The target was the chemotaxis protein CheW from Pseudomonadota.

Target sequence: MTTAIANPSSSIHVRAQLPPSGQSASGQYLTFTLQDEVYGLDILRVREILEYTRPTTVPMMPAFVHGVINLRGNVVPVIDLAQRFGRPATALHARTCIVIIEIEGEEGPLAIGVLVDAVNAVLDMDASQIEPPPSFGTGLRQDFIRGMARTDAGFIILLDVGRVLSVEEMAAMTQSSIAST

Starting minibinder sequence: ESEFEKEMRKFVKKYRGKSLSGLQFLMFLLRIFKAEAKSEEERRFLEELYEEAKKEYEKLKKEQ

Folding the sequences together gives this model.
């Protein structure tokens, strides 16, 4: 079980009904902390949340590819989301989690794990509390942000994970190196 | 065969799944490696591996 990725009793199978695609930014979000900011993911993209276990390191991977895990016989990449955003690597501690999400890949649905500092809660976001993505101020490209959810504690950055984790975007955002084509 | 090619063959062998998701994973990472290739030779080698995985994926997809 220690290397097993899926754990039905991990209690936070936070899946909700799958709404039709193309809905507004309102809906249920899994909120999580990444360094000092709170983000949200559409709960319908979340397959499961795993306690951190050290993934298998794969040689020659870009730094933001933290490793790979075996999820019920399938190999799933684990992305360090902080490094994806150009920040220092996520520090590992007791609350560190891997959130398994599903994105639309070119060859069909694709499971990806994202490494986060802590999972917080599942929140309902009403359209009235969601503002459009800002032009600046988040340090992220505007098209990575589905919206900004206003709460009593501040704003939650609602991510468009399909955009953030697309192969094209991850390849384009790999740090510049001396490599050439 | 270069050290890059040796390591990449070990990677493909270790992670080459017989499932659709395993092949999707392999194709996903090979696209990232291709974007970071240091030379045209490395890029062509990675493209070759990607096309092999894609063929296997399409074949398996039709069988299901």
């Amino acid at each position: 079980m220690t290397t097993a990725i899926a754990n039905p009793s991990s209690s936070i199978h936070v899946r909700a009904q799958l709404p039709p695609s193309g809905q507004s930014a309102s809906g249920q979000y899994l909120t999580f902390t990444l360094q000092d900011e709170v983000y949200g993911l559409d709960i319908l993209r979340v397959r499961e949340i795993l306690e951190y276990t050290r993934p298998t390191t794969v040689p020659m991977m870009p730094a933001f590819v933290h490793g790979v895990i075996n999820l019920r016989g399938n190999v799933v990449p684990v992305i360090d989301l902080a490094q994806r955003f150009g920040r220092p690597a996520t520090a590992l501690h007791a609350r560190t989690c891997i959130v398994i999400i599903e994105i639309e890949g070119e060859e069909g649905p694709l499971a990806i794990g994202v490494l986060v500092d802590a999972v917080n809660a599942v929140l309902d976001m009403d359209a009235s509390q969601i503002e459009p993505p800002p032009s600046f101020g988040t340090g992220l490209r505007q098209d990575f942000i589905r919206g900004m959810a206003r709460t009593d504690a501040g704003f939650i950055i609602l991510l468009d994970v399909g955009r953030v984790l697309s192969v094209e975007e991850m390849a384009a955002m790999t740090q510049s190196s001396i490599a050439s084509t | 065969e270069s050290e890059f090619e040796k390591e990449m063959r070990k990677f493909v062998k270790k992670y080459r799944g017989k499932s659709l998701s395993g092949l999707q994973f392999l194709m996903f990472l090979l696209r990232i490696f291709k974007a970071e290739a240091k030379s045209e030779e490395e890029r062509r080698f990675l493209e070759e591996l990607y096309e092999e995985a894609k063929k296997e994926y399409e074949k398996l997809k039709k069988e299901q």

All structures and outcomes here were computed, and none has been checked by experiment.

## Design 1: Ser21Tyr

Swapping Ser21 for tyrosine, in the binder's second helix, left predicted affinity essentially unchanged. Serine had hydrogen-bonded to the target's Asn74. Tyrosine lost that bond but still lay against Asn74, reached Leu110 and Ala111, and bonded to the Ala111 backbone. The gains and the loss may have cancelled out, and the starting design remained the best so far.

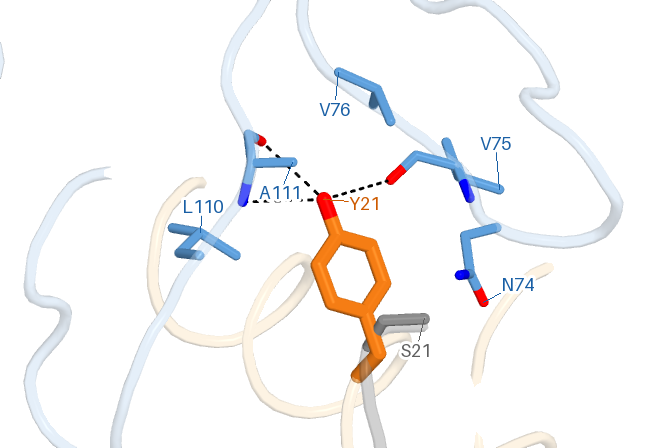
Ser21Tyr near Asn74, Leu110 and Ala111, with the old side chain in gray, the new one in orange and target residues in blue. Each close-up shows one of several predicted models, with close polar atoms joined by dashes; a bond that most other predictions lack is treated as absent in the text.

## Design 2: Glu40Val

Glu40Val, in the binder's third helix, made no real difference to the prediction. Neither side chain made lasting contact with CheW, which probably explains why removing the charge mattered so little. Glu40 stayed.

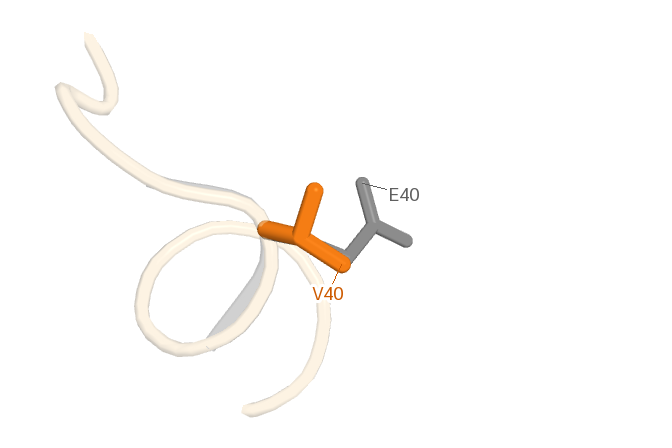
Glu40Val, with the old binder overlaid on the new pose and no target residue close enough to draw.

## Design 3: Gln24Arg

Predicted affinity rose with Gln24Arg in the second helix. Glutamine had hydrogen-bonded to the target backbone at Glu107 and Pro109. Arginine kept those bonds, added one to Gly108, and rested against Glu107 and Leu110. Its long side chain and several hydrogen-bond donors seemed well matched to this acidic loop and the start of the adjoining strand. This became the best design so far.

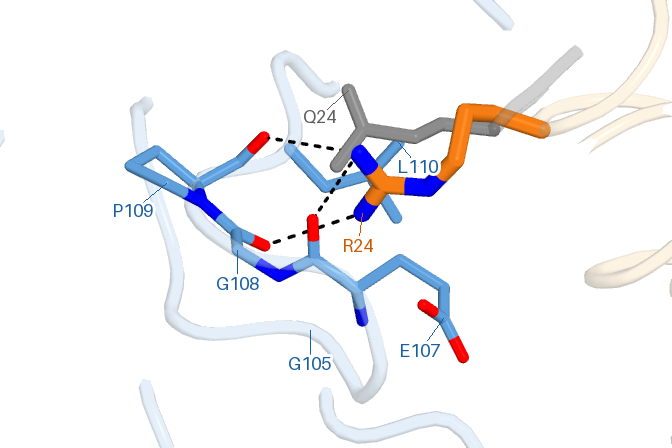
Gln24Arg beside target residues Glu107, Gly108, Pro109 and Leu110.

## Design 4: Ser21Phe

Ser21Phe was strongly disfavored by the calculation. In the best design so far, Ser21 touched the target's Asn74 and bonded to the Val75 backbone, whereas with phenylalanine the binder could not be placed reliably. Bulk alone was an unlikely cause, since tyrosine had been tolerated before Arg24 was introduced. Serine and tyrosine both carry a hydroxyl, so the position may need a hydrogen-bonding group. Ser21 was retained.

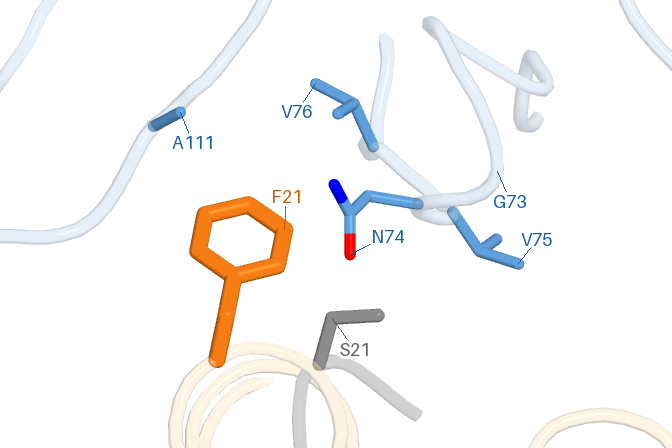
Ser21Phe near target residues Asn74, Val75 and Ala111.

## Design 5: Phe11Leu + Leu29Phe + Glu58Arg

Phe11Leu + Leu29Phe + Glu58Arg came out ahead in the prediction. In the first helix, Leu11 touched the target's Val58 as phenylalanine had. In the second, Phe29 extended leucine's contact with the target's Met61 to Met60 as well. In the third, Glu58 had sat near the like-charged Glu107 of CheW, and arginine turned that repulsion into a salt bridge. Broader nonpolar packing and better charge pairing were both plausible contributors, but their effects could not be separated. All three swaps were carried forward.

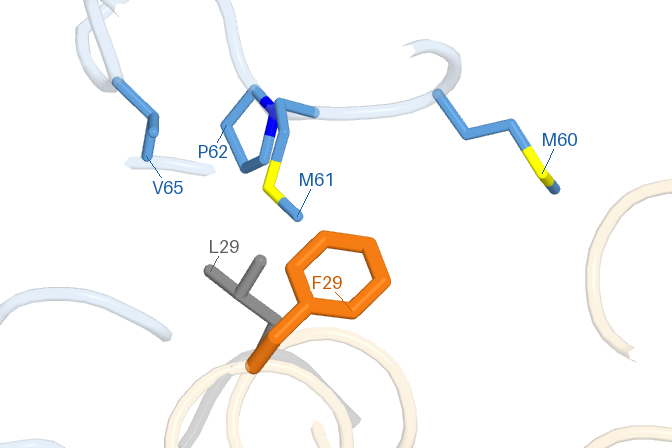
Leu29Phe beside target residues Met60, Met61, Pro62 and Val65.

## Design 6: Glu7Trp + Phe29Gln + Arg31Glu

With Glu7Trp + Phe29Gln + Arg31Glu, predicted affinity fell. Trp7, in the first helix, lay against the target's Met60 just as glutamate had. Gln29 kept Met61 but lost Met60, putting a polar amide on a greasy surface. Glu31, in the second helix, still touched the target's Val167 but gave up arginine's salt bridges to Glu106 and Glu168. Either loss could have hurt, and none of the swaps was kept.

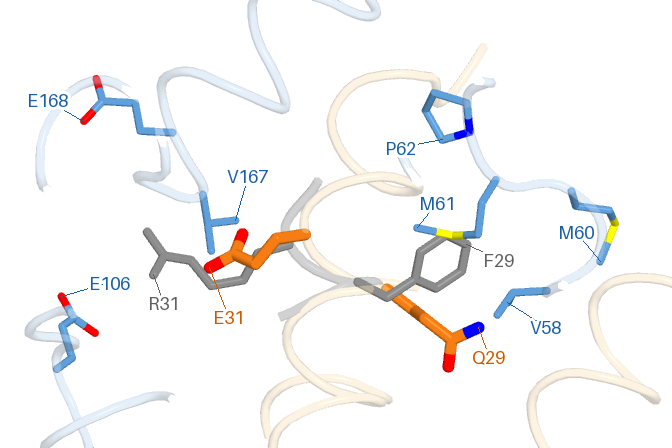
Arg31Glu and Phe29Gln, with target residues including Met60, Met61, Glu106, Val167 and Glu168.

## Design 7: Met27Ala

Predicted affinity was lower for Met27Ala than for the best design so far. From the second helix, methionine had leaned on the target's Glu107, which alanine was too short to reach. The binder's Met8 and Phe33 also lost contact with Met60 and Pro62, respectively. The result suggested that even a charged target residue offers useful packing surface, and Met27 stayed.

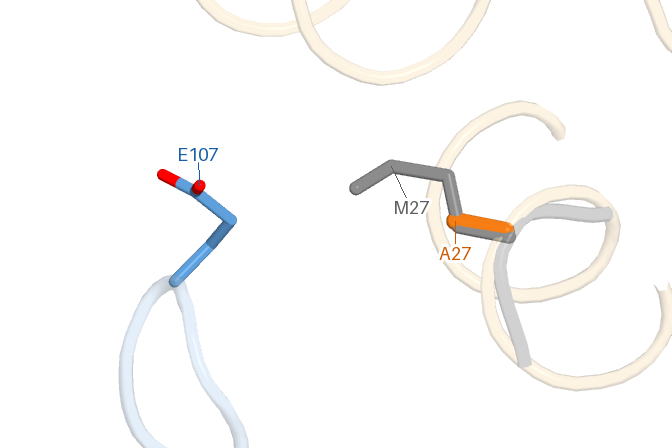
Met27Ala next to the target's Glu107.

## Design 8: Phe25Leu

The calculation favored Phe25Leu, in the second helix. Phenylalanine had touched the target's Val58, Met61, Val68, Val75 and Pro77, while leucine kept only the strand residues Val68, Val75 and Pro77. However, the binder's Phe29 now reached Val58 and Val68, and its Ile32 met Pro62. The smaller side chain may have let the neighboring ring settle further into the hydrophobic patch. This was the new best design so far.

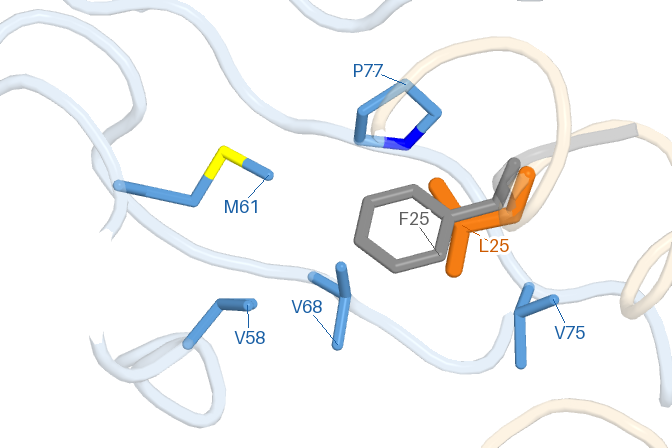
Phe25Leu among target residues Val58, Met61, Val68, Val75 and Pro77.

## Design 9: Leu25Met + Lys61Phe

Leu25Met + Lys61Phe came out behind in the prediction. Met25 held on to the target's Val68 and Val75 but lost Pro77, which the binder's Phe29 picked up. In the third helix, Lys61 had only grazed the target's Glu107, and phenylalanine made no lasting contact. Flexible methionine may have fitted less snugly than leucine, or removing a positive charge near Glu107 may have been costly. Both swaps were dropped.

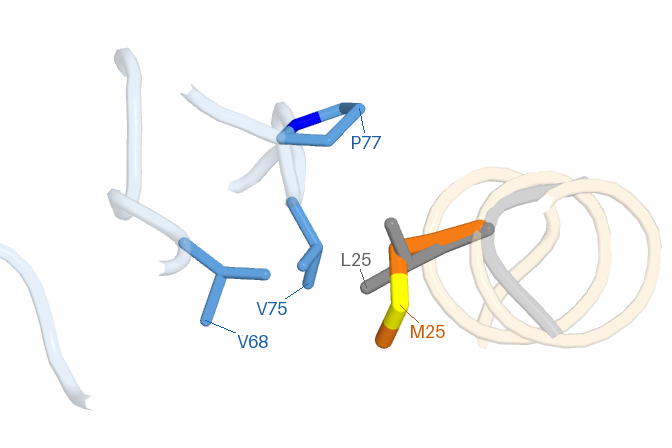
Leu25Met beside target residues Val68, Val75 and Pro77.

## Design 10: Arg24Asn

Arg24Asn lowered predicted affinity. Asparagine still bonded to the target's Pro109 backbone and touched Leu110, but it lost the Gly108 bond and the packing on Glu107. Arginine had now outperformed both glutamine and asparagine, suggesting that reach and positive charge suited this site better than a neutral amide. Arg24 remained.

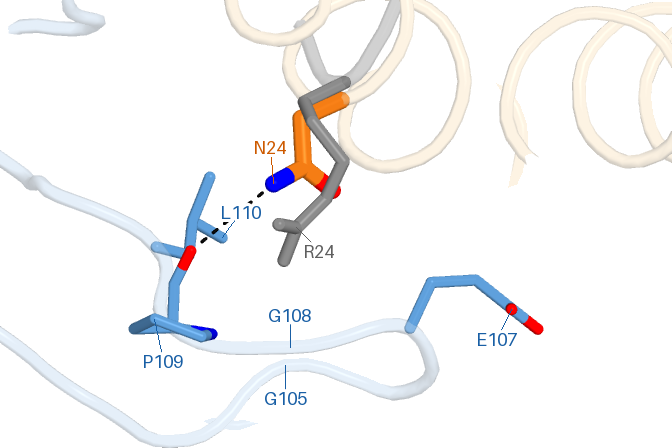
Arg24Asn beside target residues Glu107, Gly108, Pro109 and Leu110.

## Design 11: Tyr57Glu

Tyr57Glu, in the third helix, was disfavored by the calculation. Tyrosine had rested against the target's Glu107, whereas glutamate hardly reached it. The binder's Arg24 also lost its bonds to the Gly108 and Pro109 backbone. Replacing a broad ring with a negative charge probably weakened the fit around this acidic loop, and Tyr57 was retained.

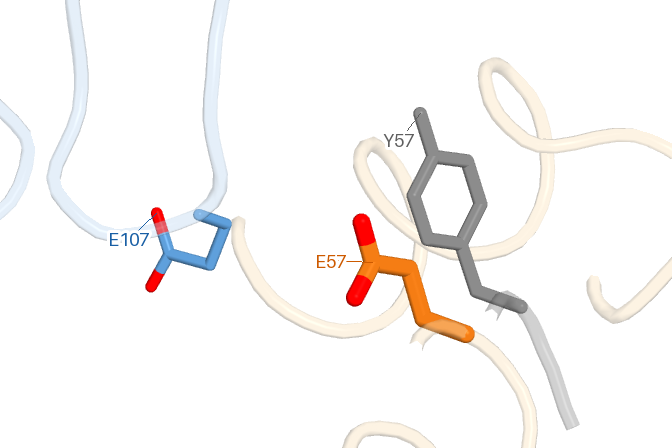
Tyr57Glu near the target's Glu107.

## Design 12: Glu36Met + Lys54Arg

Predicted affinity was higher with Glu36Met + Lys54Arg. In the second helix, Met36 gave up glutamate's hydrogen bond to the target's Thr174 but kept touching that residue and added Pro62, a suitable partner for a nonpolar chain. In the third helix, Lys54 had formed a salt bridge with the target's Glu106 and touched Glu107, while arginine formed its bridge with Glu107. Neither swap was tested alone, and both entered the best design so far.

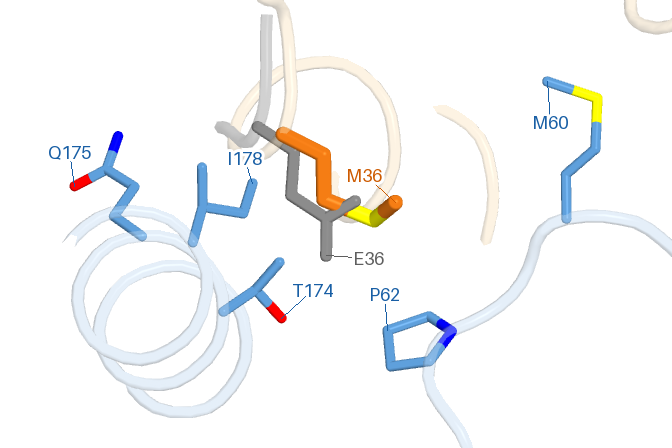
Glu36Met near target residues Pro62, Thr174 and Gln175.

## Design 13: Phe33Tyr

The prediction barely moved for Phe33Tyr, in the second helix. Both rings lay against the target's Met60 and Met61, and tyrosine added a hydrogen bond to the Pro59 backbone. That bond may only have repaid the cost of taking the hydroxyl out of water. Phe33 stayed.

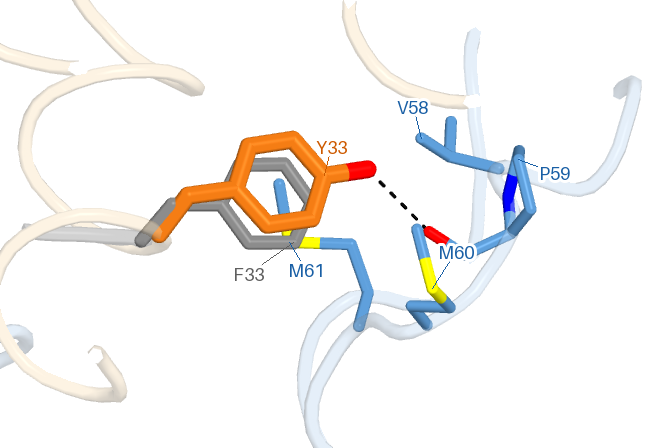
Phe33Tyr beside target residues Pro59, Met60 and Met61.

## Design 14: Phe29Leu + Arg31Phe + Ile32Lys

Predicted affinity fell sharply with Phe29Leu + Arg31Phe + Ile32Lys. No dependable binding arrangement emerged, so only the old contacts could be read. Phe29 had covered the target's Val58, Met61, Val65, Val68 and Pro77, Arg31 had paired with Glu106, and Ile32 had touched Met61 and Pro62. The swaps shrank a central side chain, removed a complementary charge and put a charge where nonpolar packing had been. Blame could not be assigned to any one, and all were discarded.

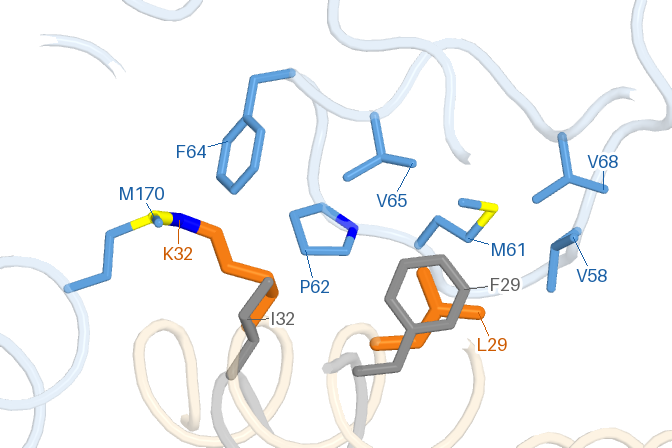
Phe29Leu and Ile32Lys, with target residues including Val58, Met61, Pro62, Val65 and Val68.

## Design 15: Ile32Leu

Ile32Leu, in the second helix, came out ahead in the prediction. Isoleucine had touched the target's Met61 and Pro62. Leucine kept Pro62 and exchanged Met61 for Met170 and Ala171, while the binder's Met36 replaced Ala35 against Ala171. Branching farther from the backbone apparently let leucine span the space between the target's loop and helix. The swap joined the best design so far.

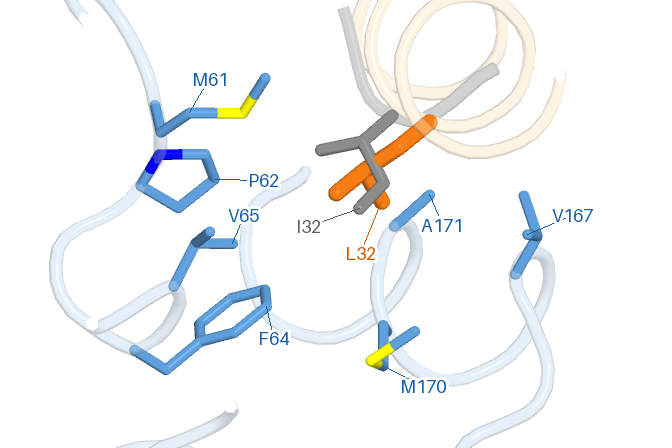
Ile32Leu among target residues Met61, Pro62, Met170 and Ala171.

## Design 16: Phe29Tyr

Phe29Tyr reduced predicted affinity. Tyrosine touched the same target residues as phenylalanine, namely Val58, Met61, Val65, Val68 and Pro77, but its hydroxyl gained no hydrogen bond to CheW. Burying an unpaired polar group was a likely cost, although the binder's Arg24 also lost a bond to the Glu107 backbone. Phe29 was kept.

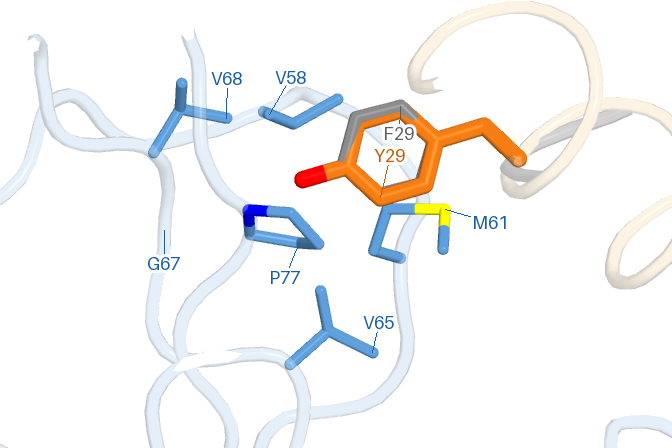
Phe29Tyr among target residues Val58, Met61, Val65, Val68 and Pro77.

## Design 17: Phe4Arg

The calculation disfavored Phe4Arg, in the first helix. Both side chains touched the target's Met60, so the contacts did little to explain the drop. An aromatic ring may simply have been a better partner for methionine than a flexible, charged chain. Phe4 remained.

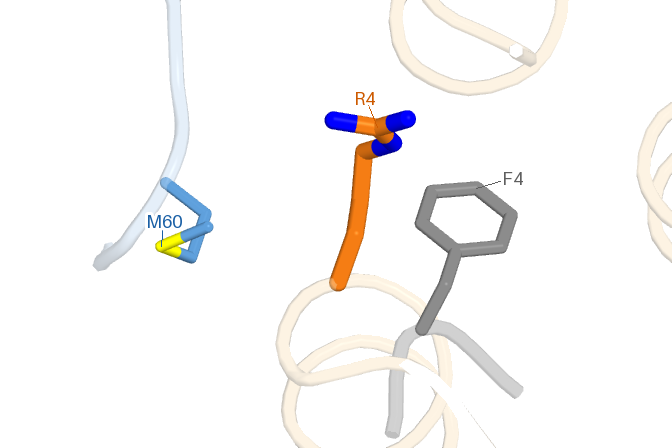
Phe4Arg next to the target's Met60.

## What the predictions favored

Design 15 was the best overall, with a confidently modelled interface and predicted affinity far above the start. It carried Phe11Leu + Gln24Arg + Phe25Leu + Leu29Phe + Ile32Leu + Glu36Met + Lys54Arg + Glu58Arg.

Final sequence: ESEFEKEMRKLVKKYRGKSLSGLRLLMFFLRLFKAMAKSEEERRFLEELYEEARKEYRKLKKEQ

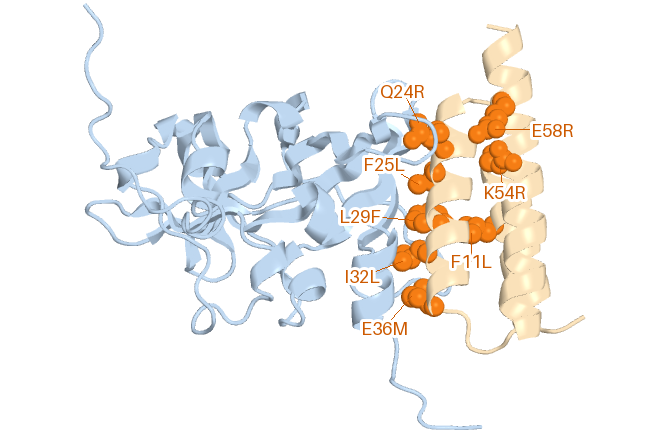
The final complex, with the target in pale blue, the binder in pale orange and side chains that differ from the start as orange spheres.

The predictions favored a nonpolar face on the binder's second helix, with shape mattering more than bulk. Leu25 fitted the target's Val68, Val75 and Pro77, beside Phe29 in the patch around Val58, Met61 and Val65. Phe28, never swapped, lay against the target's Pro77, Leu110, Ile112, Val167 and Met170. Leu32 and Met36 linked the target's Pro62 to its helix around Ala171, while the binder's Phe4 and Phe33 covered Met60.

At the target's acidic Glu106 and Glu107 loop, the favored designs combined positive charge with packing. Arg24 bonded to the backbone, Arg31 and Arg58 formed salt bridges, and Met27, Arg54 and Tyr57 rested on Glu107. Arg24, Met27 and Tyr57 had support from single swaps, whereas the other arginines were varied only in combinations. Binder position 21, beside the target's Asn74, accepted the hydroxyl-bearing serine or tyrosine.

The predictions argued against phenylalanine at binder position 21, a hydroxyl on the ring at 29, arginine at 4, and shorter side chains at 24 or 27. Designs that brought negative charge toward the acidic loop or put lysine at 32 also fell behind, although other changes accompanied those effects.